Sequence changes in a nanobody against a bS18-alanine N-acetyltransferase

The nanobody covers a stretch of helix, several strands and adjoining loops, a surface that mixes aromatic, polar and charged side chains. The target is [ribosomal protein bS18]-alanine N-acetyltransferase from Mycoplasmatota, or possibly one domain of it. All structures and effects on binding are computed estimates, and none has been tested by experiment.

Target: MIRLMTTKDIKAVVLLEEEAFSESLGYDFIEKEIKEHPFAYYYVLEENHEIKGYIGLWINDEVGQVVNFLVKKAYQRLGFGKELLTYAMGVFKEHRVGVITLEVRESNHKAISLYESFGFHQSHKRKNYYKDEDALVLLWRD

Starting nanobody: QVQLVETGGGLVQPGGSLRLSCTASGFDIEEDNMTWYRQAPGKQRELVAVIFSILDATNYTDSVRGRFTISRDNTKNMVYLQMNSLKPEDTAVYYCNVYRSKSWGQGTQVTVSS

This is the structural model for those sequences.
Amino acid sequence: MIRLMTTKDIKAVVLLEEEAFSESLGYDFIEKEIKEHPFAYYYVLEENHEIKGYIGLWINDEVGQVVNFLVKKAYQRLGFGKELLTYAMGVFKEHRVGVITLEVRESNHKAISLYESFGFHQSHKRKNYYKDEDALVLLWRD
Amino acid sequence: QVQLVETGGGLVQPGGSLRLSCTASGFDIEEDNMTWYRQAPGKQRELVAVIFSILDATNYTDSVRGRFTISRDNTKNMVYLQMNSLKPEDTAVYYCNVYRSKSWGQGTQVTVSS
């Protein structure tokens, strides 16, 4: 089940980020995103009372961004990434978004393939966007 | 190293205007979502305005919408905040930043009082 993230979810989300990346955006950052930022839309995937992934969106008029996207490593390749992204594309459509961007590690071939299957195309690179790696900027247009 | 330096703050009467500037060095702002935040004494830092890297789309908190305008000049690597119809509740230290950065500059003080 995919639903809006609440403050009760934040500790679990921080743990997921630490498992995946050895660091996290942090409790305070995520709390401000969901409580204070009118353009931020965060959703969790919850199955069997466990947060298995989440997706964070920024939406402003015709512009959308996927600002974070994570599925717990133990549950990858079970289609949860596709479920979250399908849901997010529906949210973008509901808000009449005409262009969507995101950044992804150049080495993350699985995520790139998933995004491309939803109609995203590679646009350009941002050098050293991640501490240890370049980012690909992917673009979707209506 | 990436640096962001805020200038243009000062003392102004209610109803007045100020233009804040943010000079970036060590990276090009064109690729980033750039933001203005503010922090009043005893309060948490809050978002004021954002300008997106794509289409220069903008958004604002409700308390400043219609009064403040964020803009940027990519050739000068600068971000601006035009603040009109200033109110005492706009009194704060103003910071610019790249979205998601945890590193903050000194900011620039804006004081709105009679």
């Amino acid at each position: 089940m995919i639903r809006l993230m609440t403050t009760k979810d934040i500790k679990a989300v921080v743990l997921l980020e630490e498992e995946a990346f050895s660091e996290s955006l942090g409790y305070d950052f995520i709390e401000k995103e969901i409580k204070e930022h009118p353009f931020a839309y965060y959703y969790v995937l919850e199955e069997n009372h466990e947060i298995k992934g989440y997706i964070g969106l920024w939406i402003n008029d015709e512009v959308g961004q996927v600002v974070n996207f994570l599925v717990k490593k133990a549950y990858q390749r079970l289609g949860f990434g596709k479920e979250l992204l399908t849901y997010a594309m529906g949210v973008f459509k509901e808000h009449r978004v005409g262009v969507i961007t995101l950044e992804v590690r150049e080495s993350n071939h699985k995520a790139i393939s998933l995004y491309e299957s939803f109609g995203f195309h590679q646009s350009h690179k941002r050098k050293n966007y991640y501490k240890d790696e370049d980012a690909l900027v992917l673009l979707w247009r209506d | 190293q990436v640096q962001l330096v805020e200038t243009g703050g000062g003392l102004v009467q209610p109803g007045g205007s100020l233009r804040l500037s943010c000079t970036a060095s060590g990276f090009d702002i064109e690729e980033d979502n750039m933001t203005w935040y503010r922090q009043a004494p005893g309060k948490q830092r809050e978002l004021v305005a954002v300008i997106f890297s794509i289409l220069d789309a903008t958004n604002y908190t409700d308390s400043v919408r219609g009064r403040f305008t964020i803009s940027r000049d990519n050739t000068k690597n600068m971000v601006y905040l035009q603040m009109n119809s200033l109110k005492p509740e706009d009194t704060a230290v103003y910071y610019c930043n790249v979205y998601r950065s945890k590193s903050w500059g000194q900011g620039t003080q804006v004081t709105v009082s009679s």

Numbering runs sequentially along each chain and follows no antibody scheme. Every change is made in the nanobody, on the running best, which is initially the starting sequence.

Step 1. Leucine in place of Val50 and valine in place of Phe52, both in CDR2, with arginine in place of Tyr99 in CDR3, give a better predicted binder. Tyr99 lies against the target's Phe29 and Trp58 and hydrogen-bonds to Glu33. Arginine keeps both aromatic neighbors, forms a salt bridge with Glu33, reaches Val67 and hydrogen-bonds to Tyr42 and Asn68. Its long stem and charged tip plausibly suit this mixed site, although no change is tested alone. Leu50 retains the target's Phe39 and trades Trp58 for Asn60, while Val52 gives up most of the phenylalanine's packing. All three changes enter the running best.

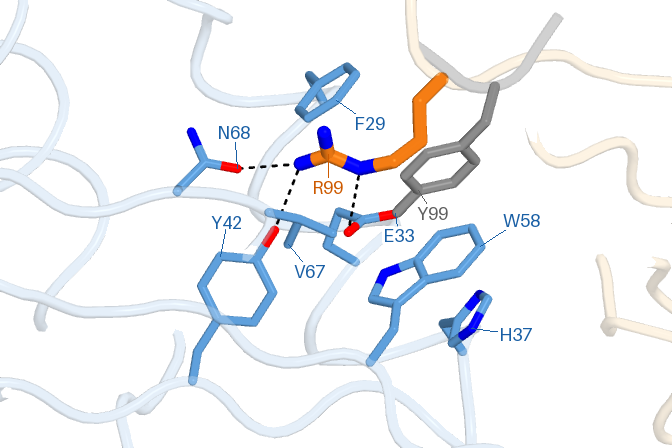
Arginine in place of Tyr99 near the target's Phe29, Glu33 and Trp58, with the old side chain gray, the new one orange and target residues blue. The close-ups each come from a single predicted structure, whose polar contacts are dashed; the discussion ignores those that don't recur across predictions.

Step 2. Tyrosine in place of Lys102 in CDR3 is expected to hurt. The lysine only grazes the target's Ser24 and Leu25 here, whereas the ring settles against Phe29. The added packing may not make up for removing a flexible, positive side chain from beside that loop. Lys102 stays.

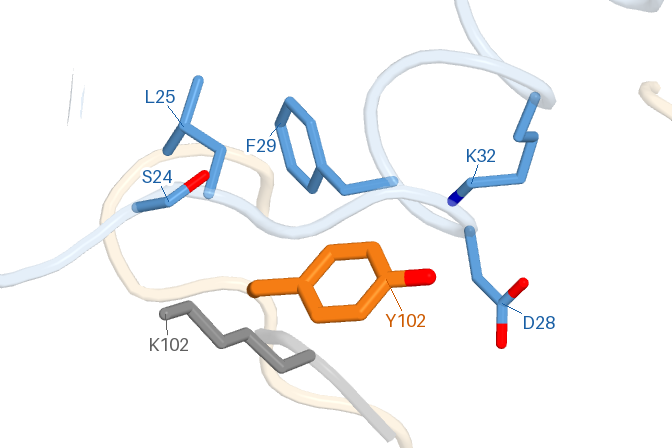
Tyrosine in place of Lys102, with the target's Ser24, Leu25 and Phe29.

Step 3. With glutamate in place of Val52, phenylalanine in place of Ile54 and tyrosine in place of Arg100, the design comes out far behind in the prediction. No reliable binding arrangement emerges, so only the old contacts are known. Ile54 rests on the target's Val63, Gln65 and Thr101, with Val52 nearby, and added bulk or charge may fit poorly there. Any benefit from removing Arg100's positive charge near the target's Arg126 is not apparent. The set is dropped.

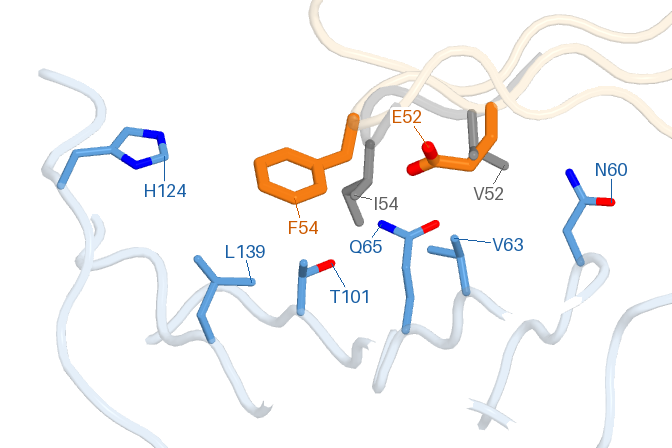
Phenylalanine in place of Ile54 and glutamate in place of Val52, with the target's Val63, Gln65 and Thr101.

Step 4. Serine in place of Glu31, glutamate in place of Asp32 and glutamate in place of Thr35, all in CDR1, are predicted to diminish binding greatly. Both original acids form salt bridges with the target's Arg126. Ser31 keeps a backbone hydrogen bond and packing there but loses the bond to His124, and Glu32 merely brushes Tyr129. Glu35 gains a hydrogen bond to the target's His37. Losing both bridges without much in return may explain the result, and none of the changes is kept.

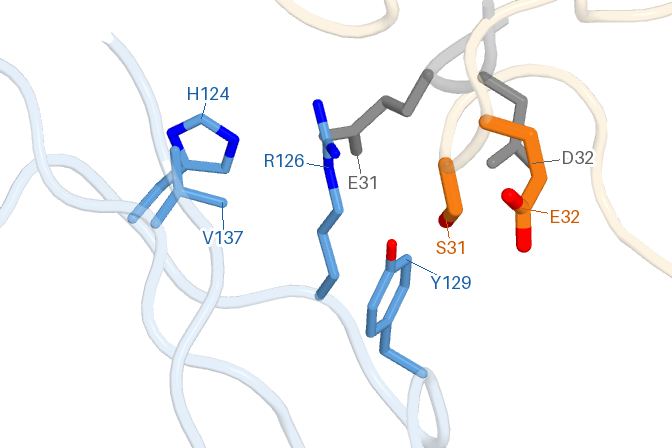
Serine in place of Glu31 and glutamate in place of Asp32, with the target's His124, Arg126 and Tyr129.

Step 5. Alanine in place of Asn33, leucine in place of Ile54 and phenylalanine in place of Arg99 make a poorer predicted binder. Ala33 still meets the target's Trp58 but cannot form the side-chain hydrogen bond to Gln65. Phe99 sits among the target's Phe29, His37 and Trp58, without the arginine's bonds to Glu33, Tyr42 and Asn68. Leu54 picks up the target's Val99 and Leu139. Nonpolar packing seems an inadequate substitute for these polar links, and the running best stands.

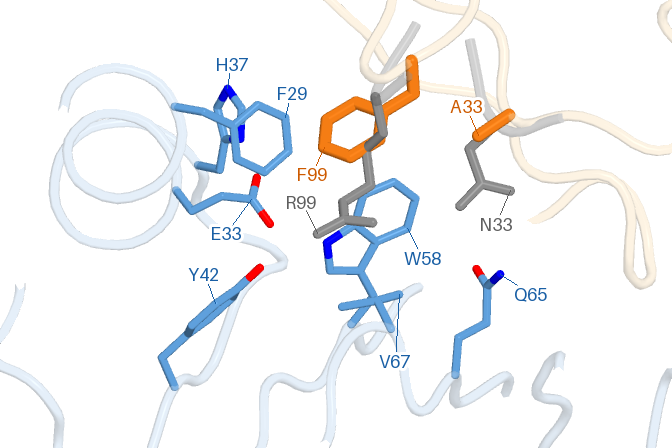
Phenylalanine in place of Arg99 and alanine in place of Asn33, with the target's Glu33, Tyr42, Trp58 and Gln65.

Step 6. Isoleucine in place of Glu31, tyrosine in place of Asp32 and alanine in place of Leu50 are expected to hurt severely. The complex cannot be modeled with confidence. The changes remove both acids paired with the target's Arg126 and shorten the side chain lying on Phe39. Either loss could matter, and the variant is discarded.

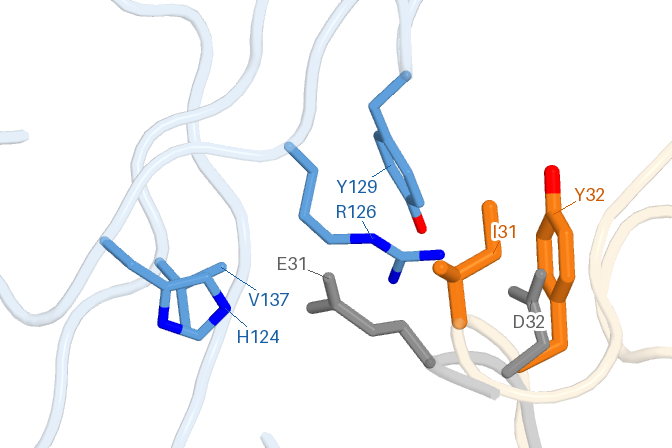
Isoleucine in place of Glu31 and tyrosine in place of Asp32, laid onto the earlier design's pose near the target's His124 and Arg126.

Step 7. Phenylalanine in place of Leu50, leucine in place of Ser53 and aspartate in place of Ile54 are predicted to be very harmful. The nanobody's position becomes uncertain. Ser53 has little contact to lose, but aspartate could put a charge against the target's Val63 and Thr101, and the ring at 50 may fit poorly beside Phe39. CDR2 remains as it was.

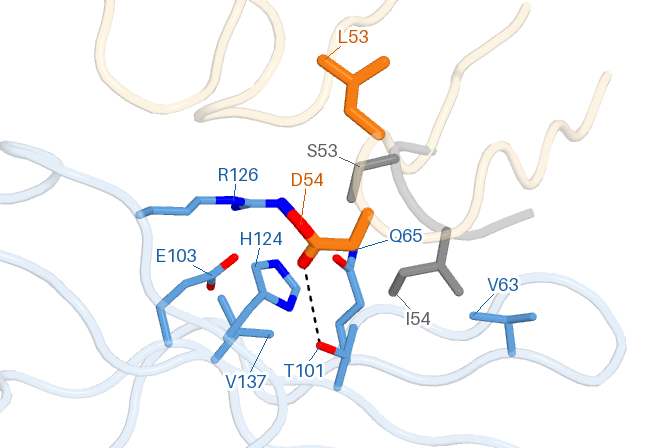
Aspartate in place of Ile54 and leucine in place of Ser53, with the target's Val63, Gln65 and Thr101.

Step 8. Isoleucine in place of Ser101 in CDR3 is predicted to be harmless, with no real gain. Serine barely reaches the target's Phe29, and isoleucine makes no consistent contact, so the position appears peripheral. The salt bridge from the nanobody's Arg45 to the target's Glu36 also disappears, which suggests it is not decisive. Ser101 is retained.

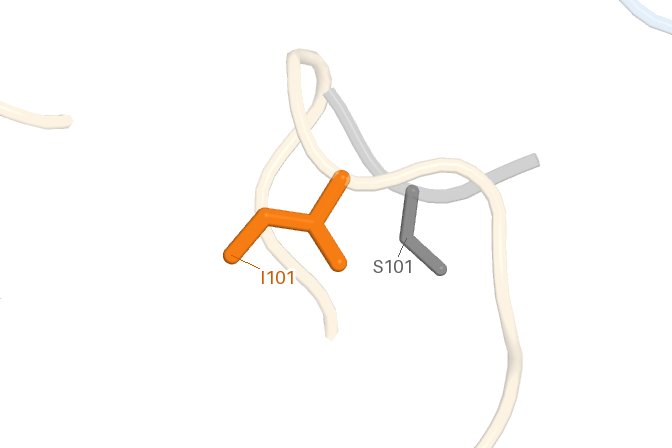
Isoleucine in place of Ser101, with no target residue close enough to draw.

Step 9. Histidine in place of Glu31 comes out behind in the prediction. Glutamate hydrogen-bonds to the target's His124 and both packs and forms a salt bridge with Arg126, whereas histidine keeps only the backbone hydrogen bond to Arg126. The likely cost is that side-chain contacts are lost and none replaces them. Histidine is not adopted.

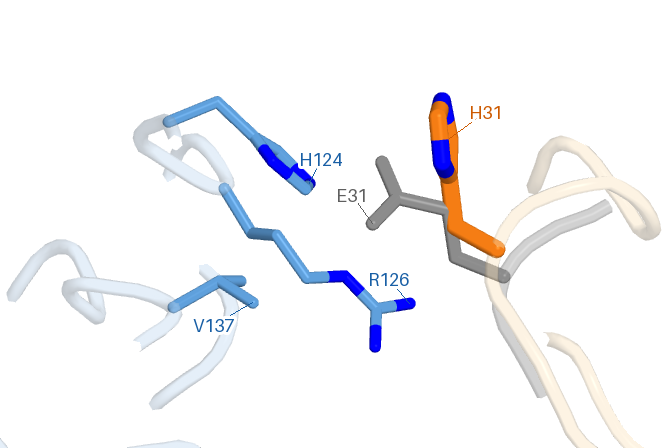
Histidine in place of Glu31, with the target's His124 and Arg126.

Step 10. Isoleucine in place of Leu50, aspartate in place of Asn59 and serine in place of Arg100 yield a much poorer predicted binder. No dependable pose is found. Leu50 and Asn59 both adjoin the target's Phe39 and Asn60, and Arg100 lies on Tyr129. Isoleucine branches closer to the backbone than leucine, and aspartate might be repelled by the target's Asp61, but the effects cannot be separated. All three are rejected.

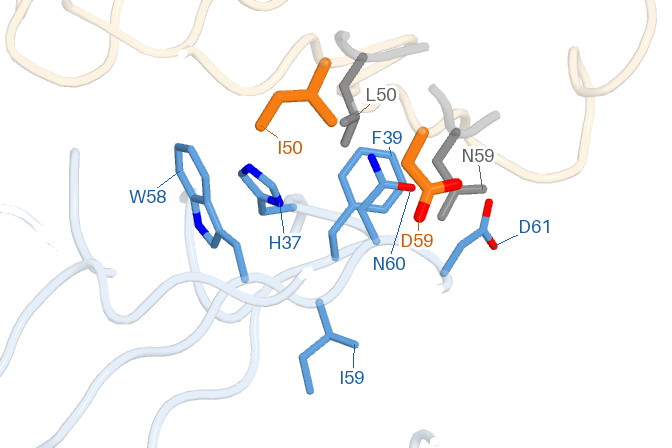
Aspartate in place of Asn59 and isoleucine in place of Leu50, with the target's Phe39, Asn60 and Asp61.

Step 11. Aspartate in place of Glu31, leucine in place of Asn59 and histidine in place of Asn97 are predicted to diminish binding sharply. The model offers no trustworthy placement. The original residues hydrogen-bond to the target's His124, Asn60 and Lys32, respectively. Aspartate has less reach than glutamate and leucine has no polar group, so several links may be at risk together. The running best is unchanged.

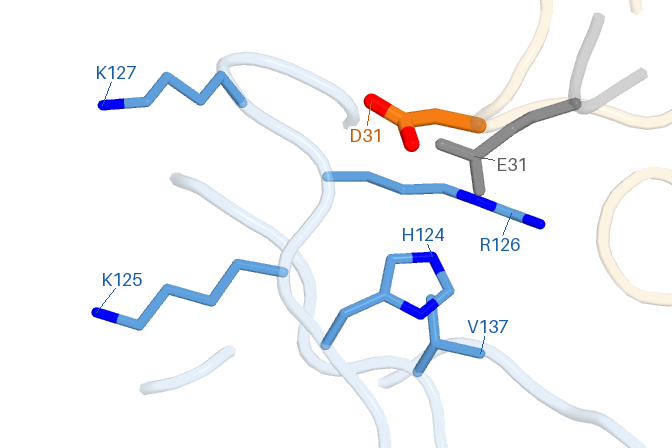
Aspartate in place of Glu31, with the target's His124 and Arg126.

Step 12. Arginine in place of Asn59 in CDR2 is predicted to be harmful. It keeps contact with the target's Phe39 and Asn60 and adds a salt bridge to Asp61, but loses the hydrogen bond to Asn60. That bond may be worth more than a charge pair with a loop residue. Asn59 stays.

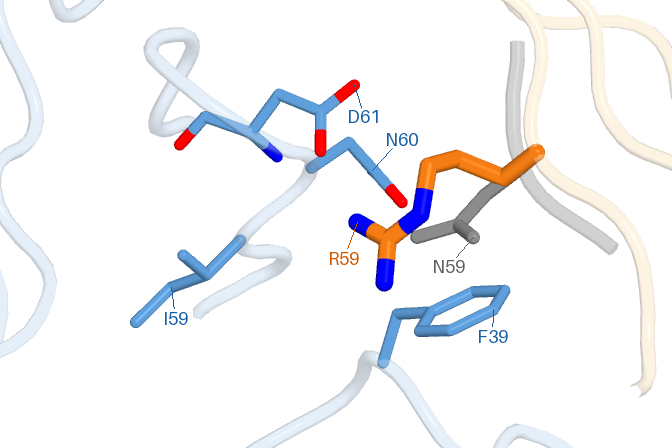
Arginine in place of Asn59, with the target's Phe39, Asn60 and Asp61.

Step 13. Arginine in place of Glu31 is predicted to boost binding. It gives up the glutamate's contacts with the target's His124 and Arg126, instead hydrogen-bonding to the backbone of Lys127 and Asn128 and lying against Tyr129. The nanobody's Asp32 loses its bridge to Arg126, while Ser53 gains a backbone hydrogen bond to that residue and Ile54 shifts from Val63 to Val137. Unlike histidine, arginine finds new partners, probably through its length and its hydrogen-bond donors. Arg31 joins the running best.

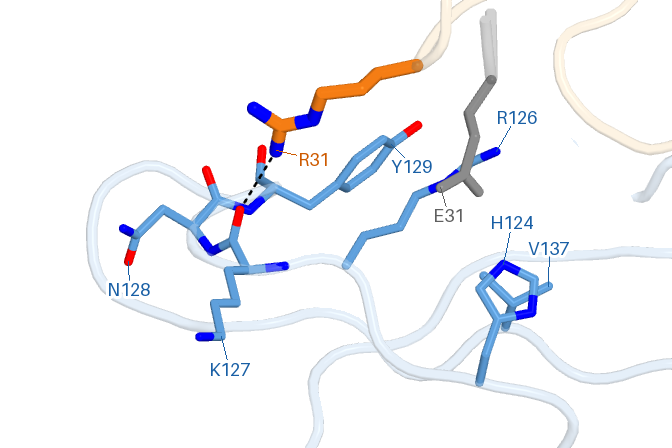
Arginine in place of Glu31, with the target's Arg126, Lys127, Asn128 and Tyr129.

Step 14. Asparagine in place of Leu50 falls far behind in the prediction. Leucine now packs against the target's Phe39, Trp58 and Asn60, whereas the variant has no credible docked position. An amide of similar size probably cannot replace a hydrocarbon beside two aromatic rings. Leu50 is kept.

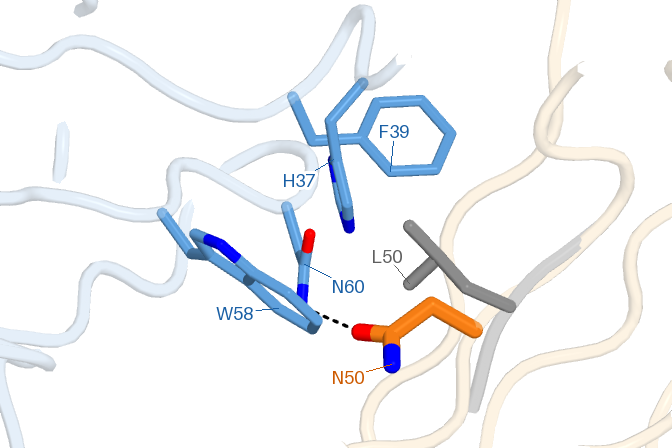
Asparagine in place of Leu50, with the target's Phe39, Trp58 and Asn60.

Step 15. Proline in place of Arg99 is expected to hurt badly. No convincing complex results. Proline cannot reproduce the arginine's bonds to the target's Glu33, Tyr42 and Asn68, and its constrained backbone may also distort CDR3. Arg99 remains.

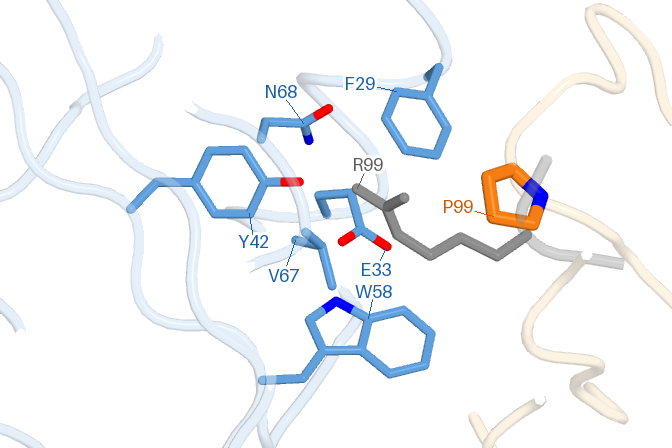
Proline in place of Arg99, with the target's Glu33, Tyr42 and Asn68.

Step 16. Phenylalanine in place of Leu50 makes a far poorer predicted binder. The ring keeps the target's Phe39, Trp58 and Asn60 as neighbors and adds His37, so the contacts do not explain the decline. The site may favor leucine's size and shape. The change is set aside.

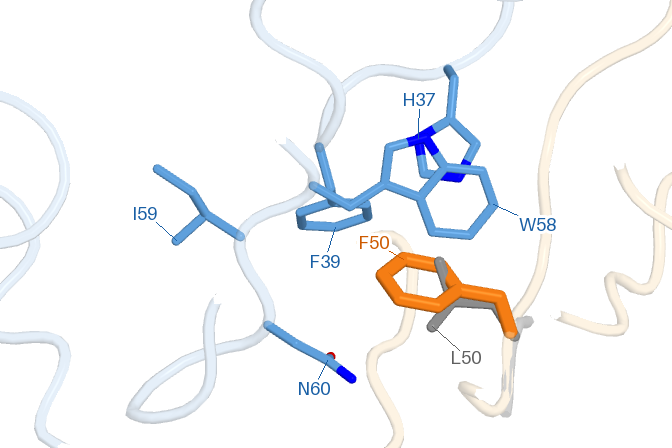
Phenylalanine in place of Leu50, with the target's His37, Phe39, Trp58 and Asn60.

Step 17. Leucine in place of Lys102 is predicted to diminish binding. In the running best, lysine hydrogen-bonds to the backbone of the target's Ser24 and rests on Leu25. Leucine moves to the target's Asp28, Phe29 and Lys32, and the nanobody's Trp104 loses contact with Lys32. As with tyrosine, packing on the helix seems a poor exchange for an amine beside the loop. Lysine is retained.

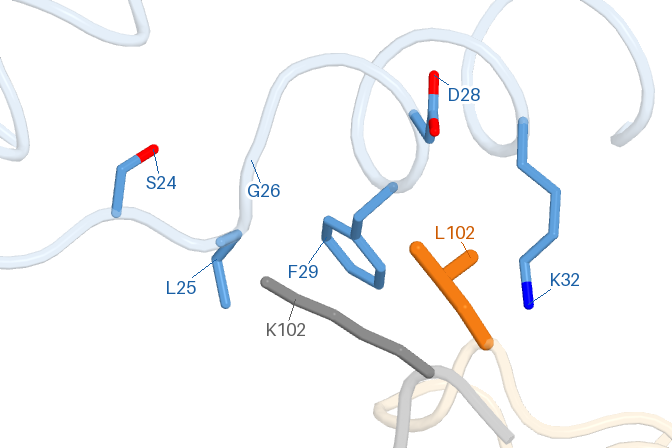
Leucine in place of Lys102, with the target's Ser24, Leu25, Asp28, Phe29 and Lys32.

Step 18. Arginine in place of Asn97, tyrosine in place of Arg100 and glutamate in place of Lys102 are predicted to be severely harmful. The pose is unresolved. Arg97 could bring like charge near the target's Lys32, Arg100's contact with Tyr129 is put at risk, and glutamate cannot donate lysine's hydrogen bond to Ser24. None is carried forward.

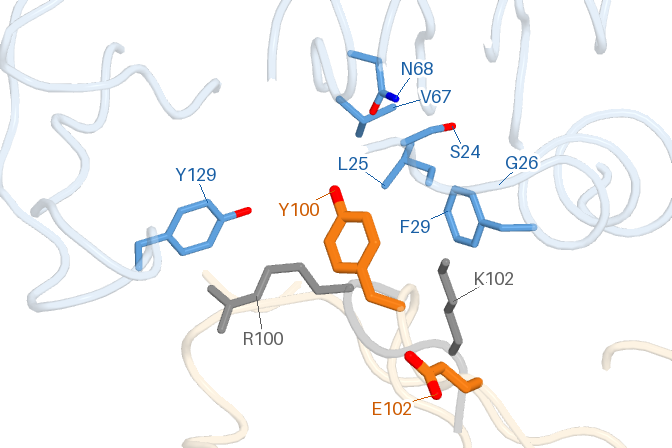
Tyrosine in place of Arg100 and glutamate in place of Lys102, with the target's Ser24, Leu25 and Tyr129.

The best design overall is that of step 13, carrying Arg31, Leu50, Val52 and Arg99. It is a far better predicted binder than the starting nanobody, and its interface is modeled with confidence.

Final nanobody: QVQLVETGGGLVQPGGSLRLSCTASGFDIERDNMTWYRQAPGKQRELVALIVSILDATNYTDSVRGRFTISRDNTKNMVYLQMNSLKPEDTAVYYCNVRRSKSWGQGTQVTVSS

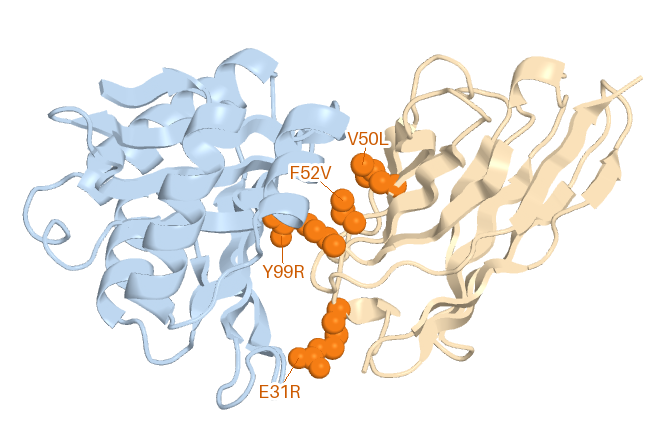
The whole final complex, with the target pale blue, the nanobody pale orange and side chains that differ from the start as orange spheres.

Against this target, the predictions favor leucine at nanobody position 50, beside the target's Phe39 and Trp58, and long, positive side chains that donate hydrogen bonds. These are Arg99 toward the target's Glu33, Tyr42 and Asn68, Arg31 along the loop from Lys127 to Tyr129, and Lys102 at Ser24. Asparagine is favored over arginine at nanobody position 59, opposite the target's Asn60. Asn33, bonded to the target's Gln65, and Ile54, on its Thr101 and Val137, also contribute contacts, though neither is tested alone.

The predictions argue against an amide or aromatic ring at nanobody position 50, proline at 99, histidine at 31 and tyrosine or leucine at 102. An added salt bridge or wider packing does not by itself improve predicted binding, particularly when it displaces a hydrogen bond.